# A minibinder on the helices of a nitrogenase delta chain

The binder covered a mostly helical surface on the delta chain of the iron-iron nitrogenase from *Clostridium pasteurianum*. Near its C-terminus, this target offered a strip of aromatic and aliphatic side chains interspersed with polar ones. Beside that strip lay a more polar, partly charged helix from its N-terminal region.

Target sequence: MEDPSKVQLNQLTDYIMKNCLWQFHSRKWDRERQNEGILTKTKQILLGEEVDLSTPADRCYYADALCLADAYKTEYPWINDMSKDELIQLMQQLKDRIDYVTITGSLNAELTDPRY

Starting sequence of the 78-residue minibinder: MSKEELKEKLRYIVENMIKDGYNPERAEAKLAKALATLDSDEKEGRRLAKQVVDENIRFMRRLLRRLMGGEEDEEEEQ

Structure prediction before any mutation:
């Protein structure tokens, strides 16, 4: 029987992997920065915190974060019942998981480069 | 990506494979072989690195299927 918090993490991870249309960029570090920006703002939206919109990139990340936060609240209603501490922990775990997936993809792209 | 950056990212994904329950001895052996070979024969080292990445991708897919509650394949138990 799996830990319910691991099930929750995997549901949120799977949603991103199947449904998110974040702009794919050829540079690997751009995707890592994009992921951090969007997921940080998604967390802030879910917690009801203010979001930094100082730069054009922040405003782009915010648009994606609004969509993701809304989708999470709609598809996974249990998120609305979480304490702030639980949600902070879950969103950190999600960021770590998405970074791992992103780095795996970056390595795969590098190692399938036909120049080698 | 530089050779040193490639090595660092390979270490990172293997550390995460182990955290998620992949066999540590197998993962470390694959990593060690790829890292050493990258220093002596970069072309062959990159081929071995690709094998590590491919195994990681297969493992992540299996893990997600198990944890999403589809057809649980409890084969991990024996």
């Amino acid at each position: 029987m799996e830990d319910p918090s691991k099930v929750q993490l995997n549901q949120l991870t799977d949603y991103i992997m199947k449904n998110c249309l974040w702009q794919f960029h050829s540079r690997k570090w751009d995707r890592e920065r994009q992921n951090e920006g969007i997921l940080t703002k998604t967390k802030q939206i879910l917690l009801g915190e203010e979001v930094d919109l100082s730069t054009p990139a922040d405003r782009c990340y915010y648009a994606d974060a609004l969509c993701l936060a809304d989708a999470y609240k709609t598809e996974y209603p249990w998120i609305n019942d979480m304490s702030k501490d639980e949600l902070i922990q879950l969103m950190q775990q999600l960021k770590d998981r998405i970074d791992y997936v992103t780095i795996t993809g970056s390595l795969n792209a590098e190692l399938t480069d036909p120049r080698y | 990506m530089s050779k040193e950056e490639l090595k660092e990212k390979l270490r990172y994904i293997v550390e995460n494979m182990i955290k998620d329950g992949y066999n540590p001895e197998r993962a470390e052996a694959k990593l060690a072989k790829a890292l050493a070979t990258l220093d002596s024969d970069e072309k062959e080292g990159r081929r071995l690195a690709k094998q590590v990445v491919d195994e990681n991708i297969r493992f992540m897919r299996r893990l997600l299927r198990r944890l999403m509650g589809g057809e649980e394949d409890e084969e991990e138990e024996q």

The binder met this surface mainly with its first and third helices. Each new design was made from the best one so far, called the working design. All structures and binding outcomes described here came from computation, and none was measured.

## The strip from target Tyr100 to Leu111 and its borders

The first replacement was Met60 to Phe, in binder helix 3, where the methionine had rested against target Tyr100 and Val101. Calculations indicated that the change was roughly neutral toward complex formation, and it was not kept. The ring retained both partners and also reached target Thr13, Met17, Phe24 and Arg97. Touching more of the target did not by itself improve the prediction.

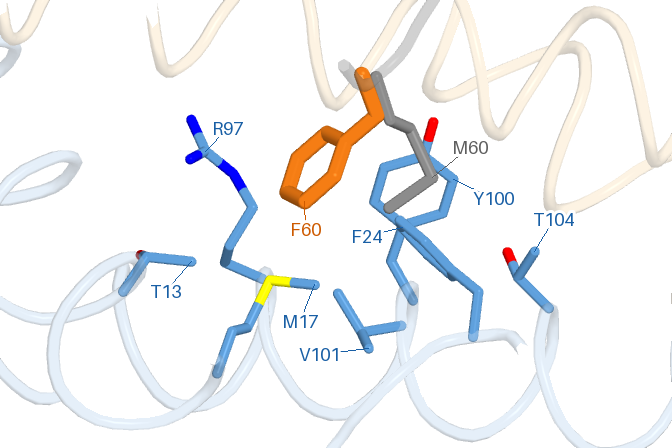
Met60 to Phe, with the old side chain in gray, the new one in orange, and target residues including Phe24, Tyr100 and Val101 in blue. The close-ups each come from a single predicted structure, whose polar contacts are dashed; the text counts only contacts that most of the models share.

Met1 to Leu altered the binder's N-terminal loop, which lay against target Glu110. With this replacement, the binder was predicted to bind worse. Leucine still touched Glu110, but binder Lys9 and Tyr12 lost their packing against target Ile103 and Tyr100, respectively. A shift along helix 1 may have been responsible, since the local contact explained little.

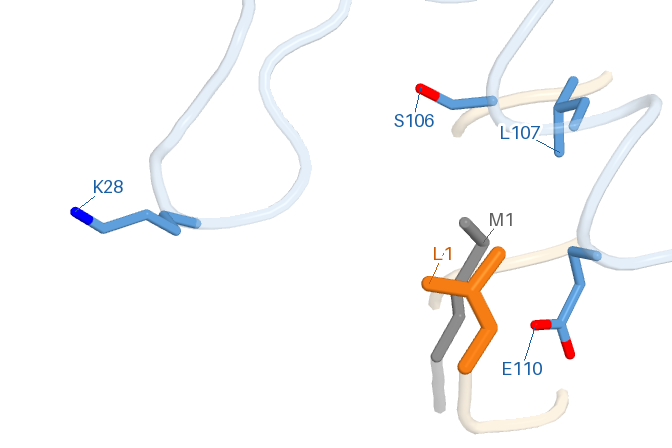
Met1 to Leu, shown with target Lys28, Ser106, Leu107 and Glu110.

One design combined Asn16 to Val and Met17 to Leu in helix 1, Leu38 to Ile in helix 2, and Lys43 to Pro in helix 3. Binder Asn16 had leaned on target Tyr100, which binder Met17 only grazed. Lys43 had brushed target Tyr116, and Leu38 had no consistent target partner. In predicted binding, this was a large step backward from the working design. The model could not place the binder reliably. Proline tends to disrupt helices and was a plausible cause, but its effect was not isolated.

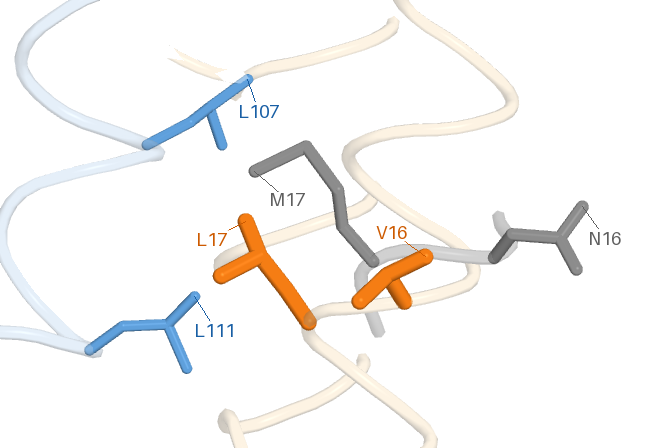
Asn16 to Val and Met17 to Leu, with the old binder superimposed on the new pose and target Leu107 and Leu111 drawn.

Ile13 to Gln was paired with Met68 to Tyr. Ile13, in helix 1, had contacted target Tyr100 and Leu107, while Met68, in helix 3, had met target Gln11 and Asp14. This binder was expected to bind less avidly than the working design. Both new residues kept those partners, and Gln13 added a hydrogen bond to target Thr104. That bond may not have repaid the cost of moving an amide from water into nonpolar surroundings, although the tyrosine could also have contributed.

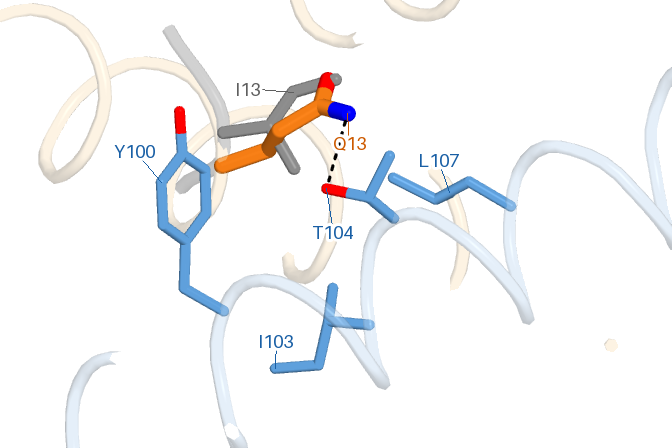
Ile13 to Gln among target Tyr100, Ile103, Thr104 and Leu107.

Leu6 to Met and Lys50 to Met changed residues that met target Leu111 from helices 1 and 3, with Lys50 also touching target Thr112. The result was a slightly weaker predicted hit than the working design. Both methionines preserved these contacts, and packing elsewhere showed both gains and losses, leaving the small decline unexplained.

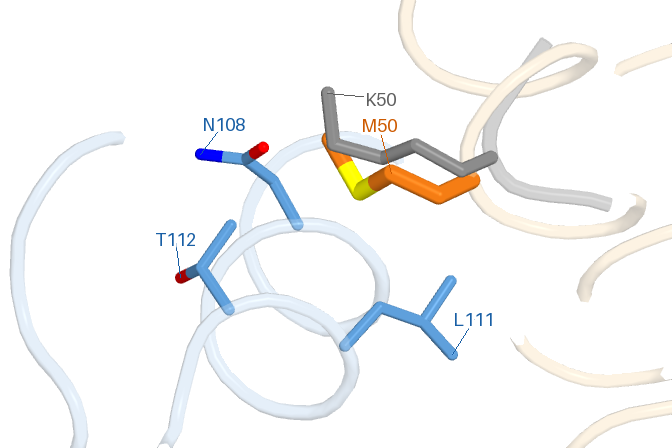
Lys50 to Met beside target Asn108, Leu111 and Thr112.

Ile13 to Val and Met68 to Gln revisited the isoleucine on target Tyr100 and Leu107 and the methionine on target Gln11 and Asp14. Calculations suggested that the pair neither favored nor disfavored complex formation, so the starting sequence remained the working design. Val13 sat against target Thr104 and Leu107, while Gln68 made no lasting contact. Binder Arg66 formed a salt bridge with target Asp14, possibly offsetting that loss.

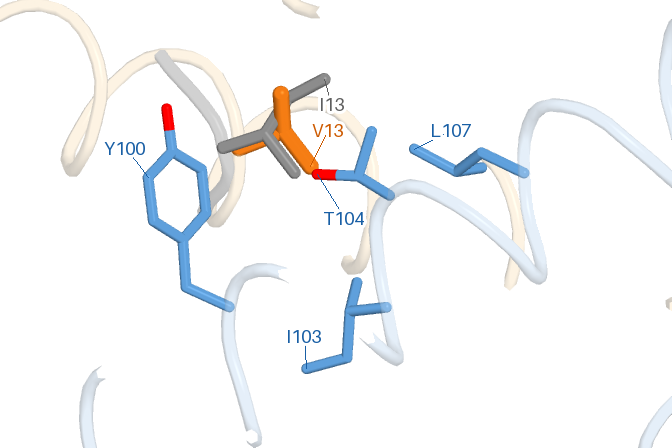
Ile13 to Val, shown with target Tyr100, Ile103, Thr104 and Leu107.

Ile13 to Gln returned alongside Lys50 to Leu, Val53 to Leu and Leu67 to Thr in helix 3. On the target, the isoleucine had touched Tyr100 and Leu107, the lysine Leu111 and Thr112, the valine Leu107 and Asn108, and the leucine Asn10. With these replacements, the binder was modelled to bind worse. Thr67 hydrogen-bonded to target Asn10, and Leu50 and Leu53 stayed on the strip, but binder Gln13 and Lys9 no longer reached target Leu107. Both designs containing Gln13 had declined, suggesting, without isolating, a preference for a nonpolar residue there.

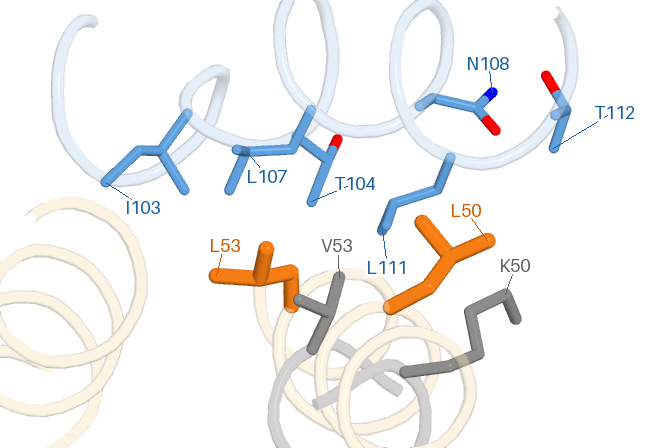
Val53 to Leu and Lys50 to Leu along target Thr104, Leu107, Asn108 and Leu111.

## The charged rim: target Glu110, Glu32 and Asp14

Arg46 to His replaced a helix 3 residue that had formed a salt bridge with target Glu110, hydrogen-bonded to its backbone, and lain against target Leu111 and Tyr116. In terms of computed binding, this was a step backward. Histidine, shorter and usually uncharged, only grazed Leu111. The lost arginine contacts probably accounted for the decline in this particular sequence.

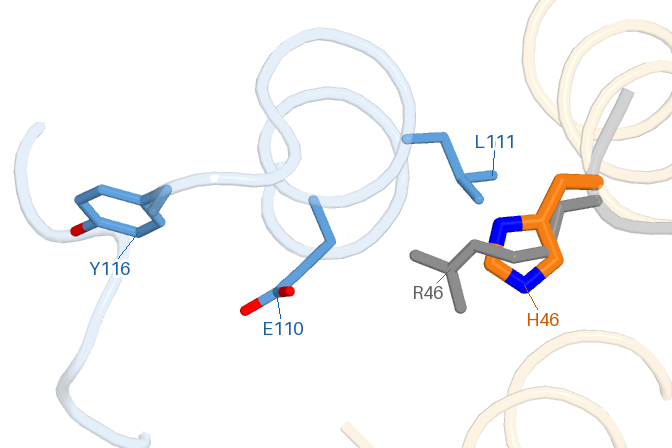
Arg46 to His near target Glu110, Leu111 and Tyr116.

Lys9 to Arg changed a helix 1 residue that had paired with the charge of target Glu32 and stretched across target Ile103 and Leu107. The binder was expected to bind about as avidly as the working design, which was retained. Arginine preserved those interactions but approached the positively charged target Lys28. Either long, basic side chain apparently served.

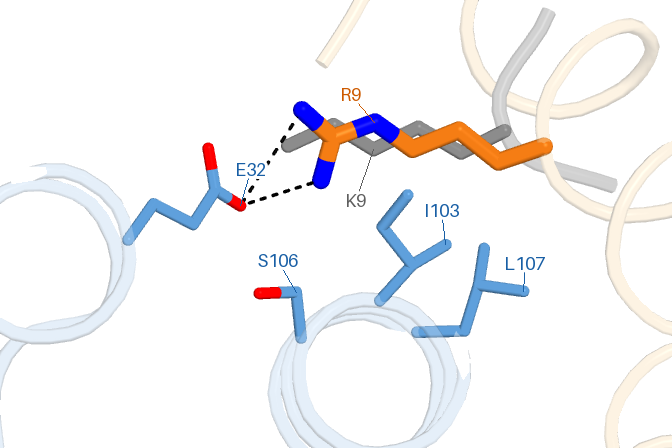
Lys9 to Arg with target Glu32, Ile103, Ser106 and Leu107.

Lys19 to Arg came together with Met68 to Arg. Lys19, in helix 1, had lacked a stable target contact, while Met68 had rested on target Gln11 and Asp14. This binder was a stronger predicted hit and became the working design, carrying both replacements forward. Arg68 formed a salt bridge with Asp14 despite the nearby positive charge of target Lys18, whereas Arg19 merely brushed target Lys6. The new charge pair was the likelier explanation, though neither replacement was tested alone.

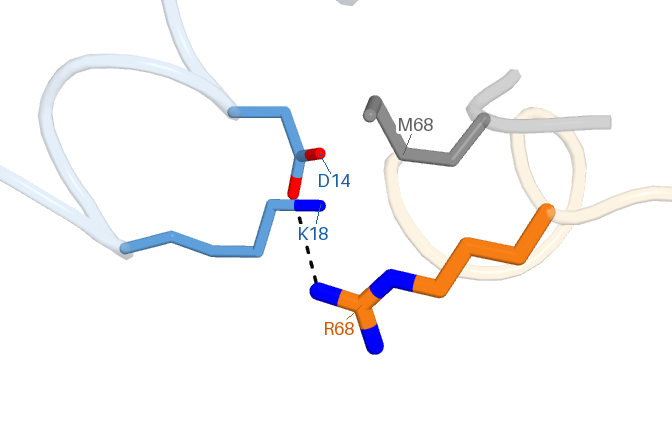
Met68 to Arg near target Asp14 and Lys18, with the old binder overlaid on the new pose.

## Around target Leu107 and Leu111

Lys50 to Ala shortened a side chain that now hydrogen-bonded to target Asn108 as well as touching target Leu111 and Thr112. Calculations indicated little effect on complex formation, and the lysine stayed. Alanine retained only the Leu111 contact, and binder Arg46 lost its bonds to target Glu110. Those interactions were perhaps dispensable, or were balanced by new ones such as a hydrogen bond between binder Asp20 and target Tyr100.

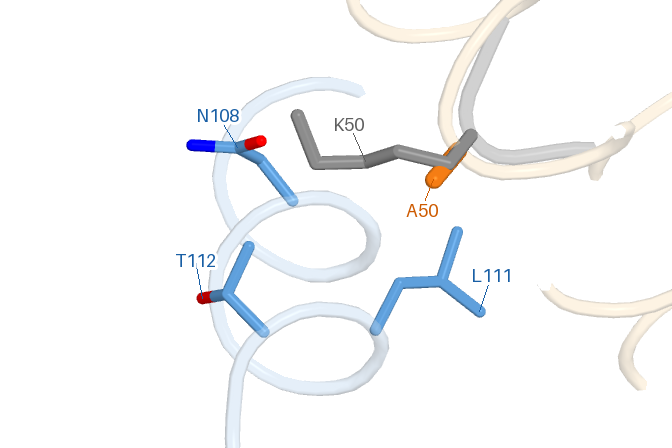
Lys50 to Ala beside target Asn108, Leu111 and Thr112.

Arg46 to His was then tried in the updated working design, where the arginine still bonded to target Glu110 and touched target Leu111. With this replacement, the binder was predicted to bind about equally well, and it was not adopted. Histidine again made only glancing contact with Leu111. The same replacement had been costly before Arg19 and Arg68 were present, so its effect seemed to depend on the rest of the binder, for reasons the contacts did not reveal.

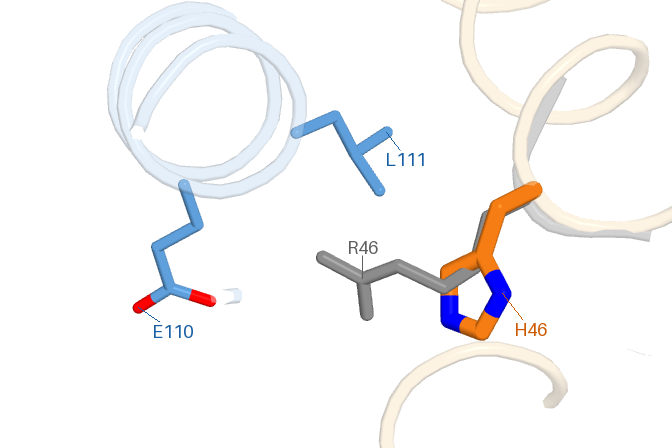
Arg46 to His, shown with target Glu110 and Leu111.

Leu10 to Ile altered a helix 1 residue that had scarcely reached target Leu107. In predicted binding, this was a large step backward, and no dependable bound arrangement emerged. So slight a contact could not explain the result. Isoleucine branches closer to the backbone than leucine and may have disturbed the packing of the binder's own helices.

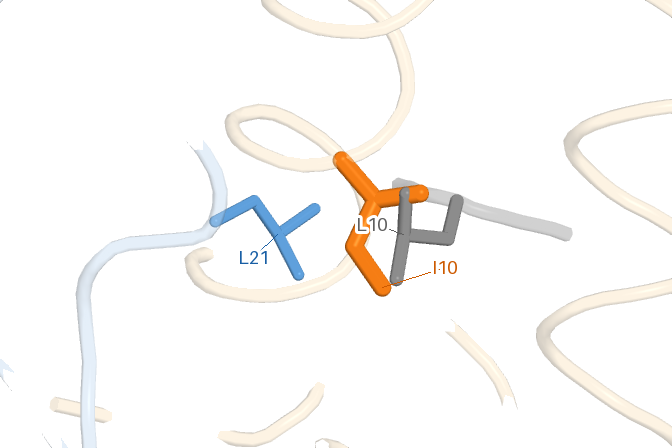
Leu10 to Ile, with the old binder superimposed on the new pose and target Leu21 drawn.

## From target Thr104 across to Asn10

Tyr12 to Phe, Ile13 to Val, Ala32 to Ser and Asn56 to Asp were made together. In helix 1, Tyr12 had touched target Tyr100 and Ile103, and Ile13 had touched target Tyr100 and Leu107. Asn56, in helix 3, had hydrogen-bonded to target Tyr100 and Thr104, while Ala32, in helix 2, had no regular target partner. This binder was expected to bind slightly more avidly, and all four replacements entered the working design.

Phe12 and Asp56 preserved the earlier contacts, Val13 added target Ile103, and Ser32 stayed off the interface. A carboxylate may have accepted hydrogen bonds from the two target hydroxyls more strongly than an amide, but no single replacement could be credited.

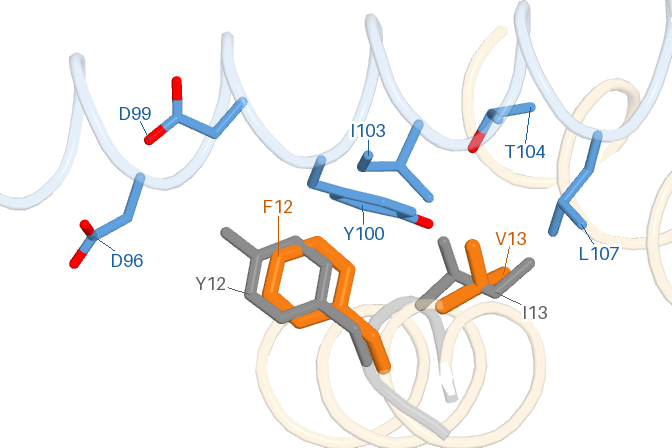
Ile13 to Val and Tyr12 to Phe near target Tyr100, Ile103, Thr104 and Leu107.

Ile57 to Met changed a helix 3 residue lying against target Thr104 and Asn108. Calculations indicated that it slightly favored complex formation, and it was carried forward. Methionine had the same partners, so the contacts gave no clear reason. Its flexible, unbranched chain may have fitted that surface more comfortably.

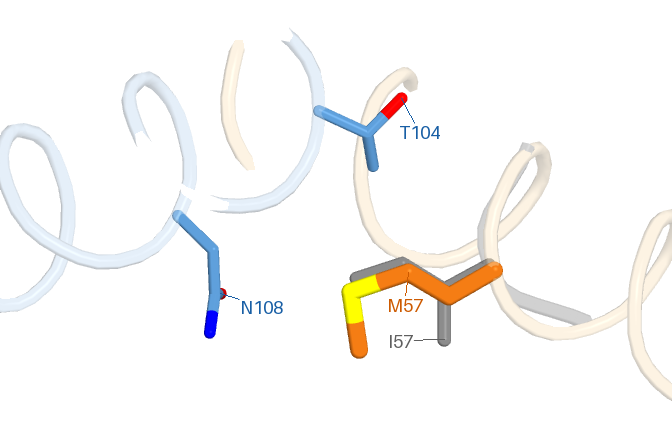
Ile57 to Met beside target Thr104 and Asn108.

Leu67 to Ala trimmed a residue near the end of helix 3 that had rested on target Asn10. With this replacement, the binder was predicted to bind better, and the alanine was kept. It touched both Asn10 and Gln11 of the target, and its backbone hydrogen-bonded to Gln11. The small side chain probably let the helix approach more closely. Threonine had been tried here only amid other replacements, so it offered no clean comparison.

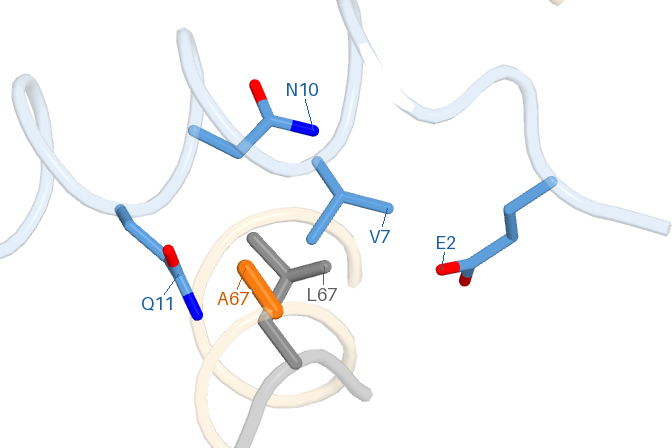
Leu67 to Ala with target Glu2, Val7, Asn10 and Gln11.

## The interface as a whole

The best design carried Phe12, Val13, Arg19, Ser32, Asp56, Met57, Ala67 and Arg68. It was predicted to bind far better than the starting binder, and its interface was modelled with confidence.

Final sequence: MSKEELKEKLRFVVENMIRDGYNPERAEAKLSKALATLDSDEKEGRRLAKQVVDEDMRFMRRLLRRARGGEEDEEEEQ

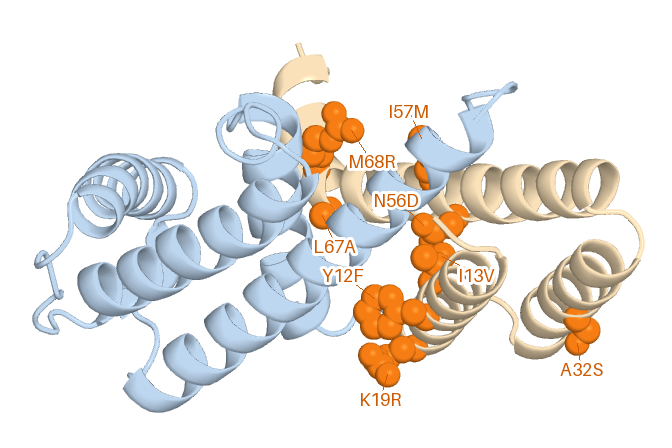
The final complex, with the target in pale blue, the binder in pale orange, and side chains that differ from the start as orange spheres.

The predictions favored nonpolar cover for the target strip from Tyr100 to Leu111: an aromatic ring at binder position 12, a branched aliphatic residue at 13, alanine at 49, valine at 53, and methionines at 57 and 60. Within that patch, a hydrogen-bond acceptor at binder position 56 met target Tyr100 and Thr104. Against the target's N-terminal helix, they favored a small residue at binder position 67 and, probably, arginine at 68 to pair with target Asp14.

Complementary charges lined the modelled rim, where binder Asp20 met target Lys6 and Arg97, binder Arg66 met target Glu2, and binder Arg46 met target Glu110. The predictions argued against isoleucine at binder position 10, leucine at 1 and, depending on the background, histidine at 46. Less certainly, because they appeared only in combinations, glutamine at 13 and proline within helix 3 were also choices to avoid.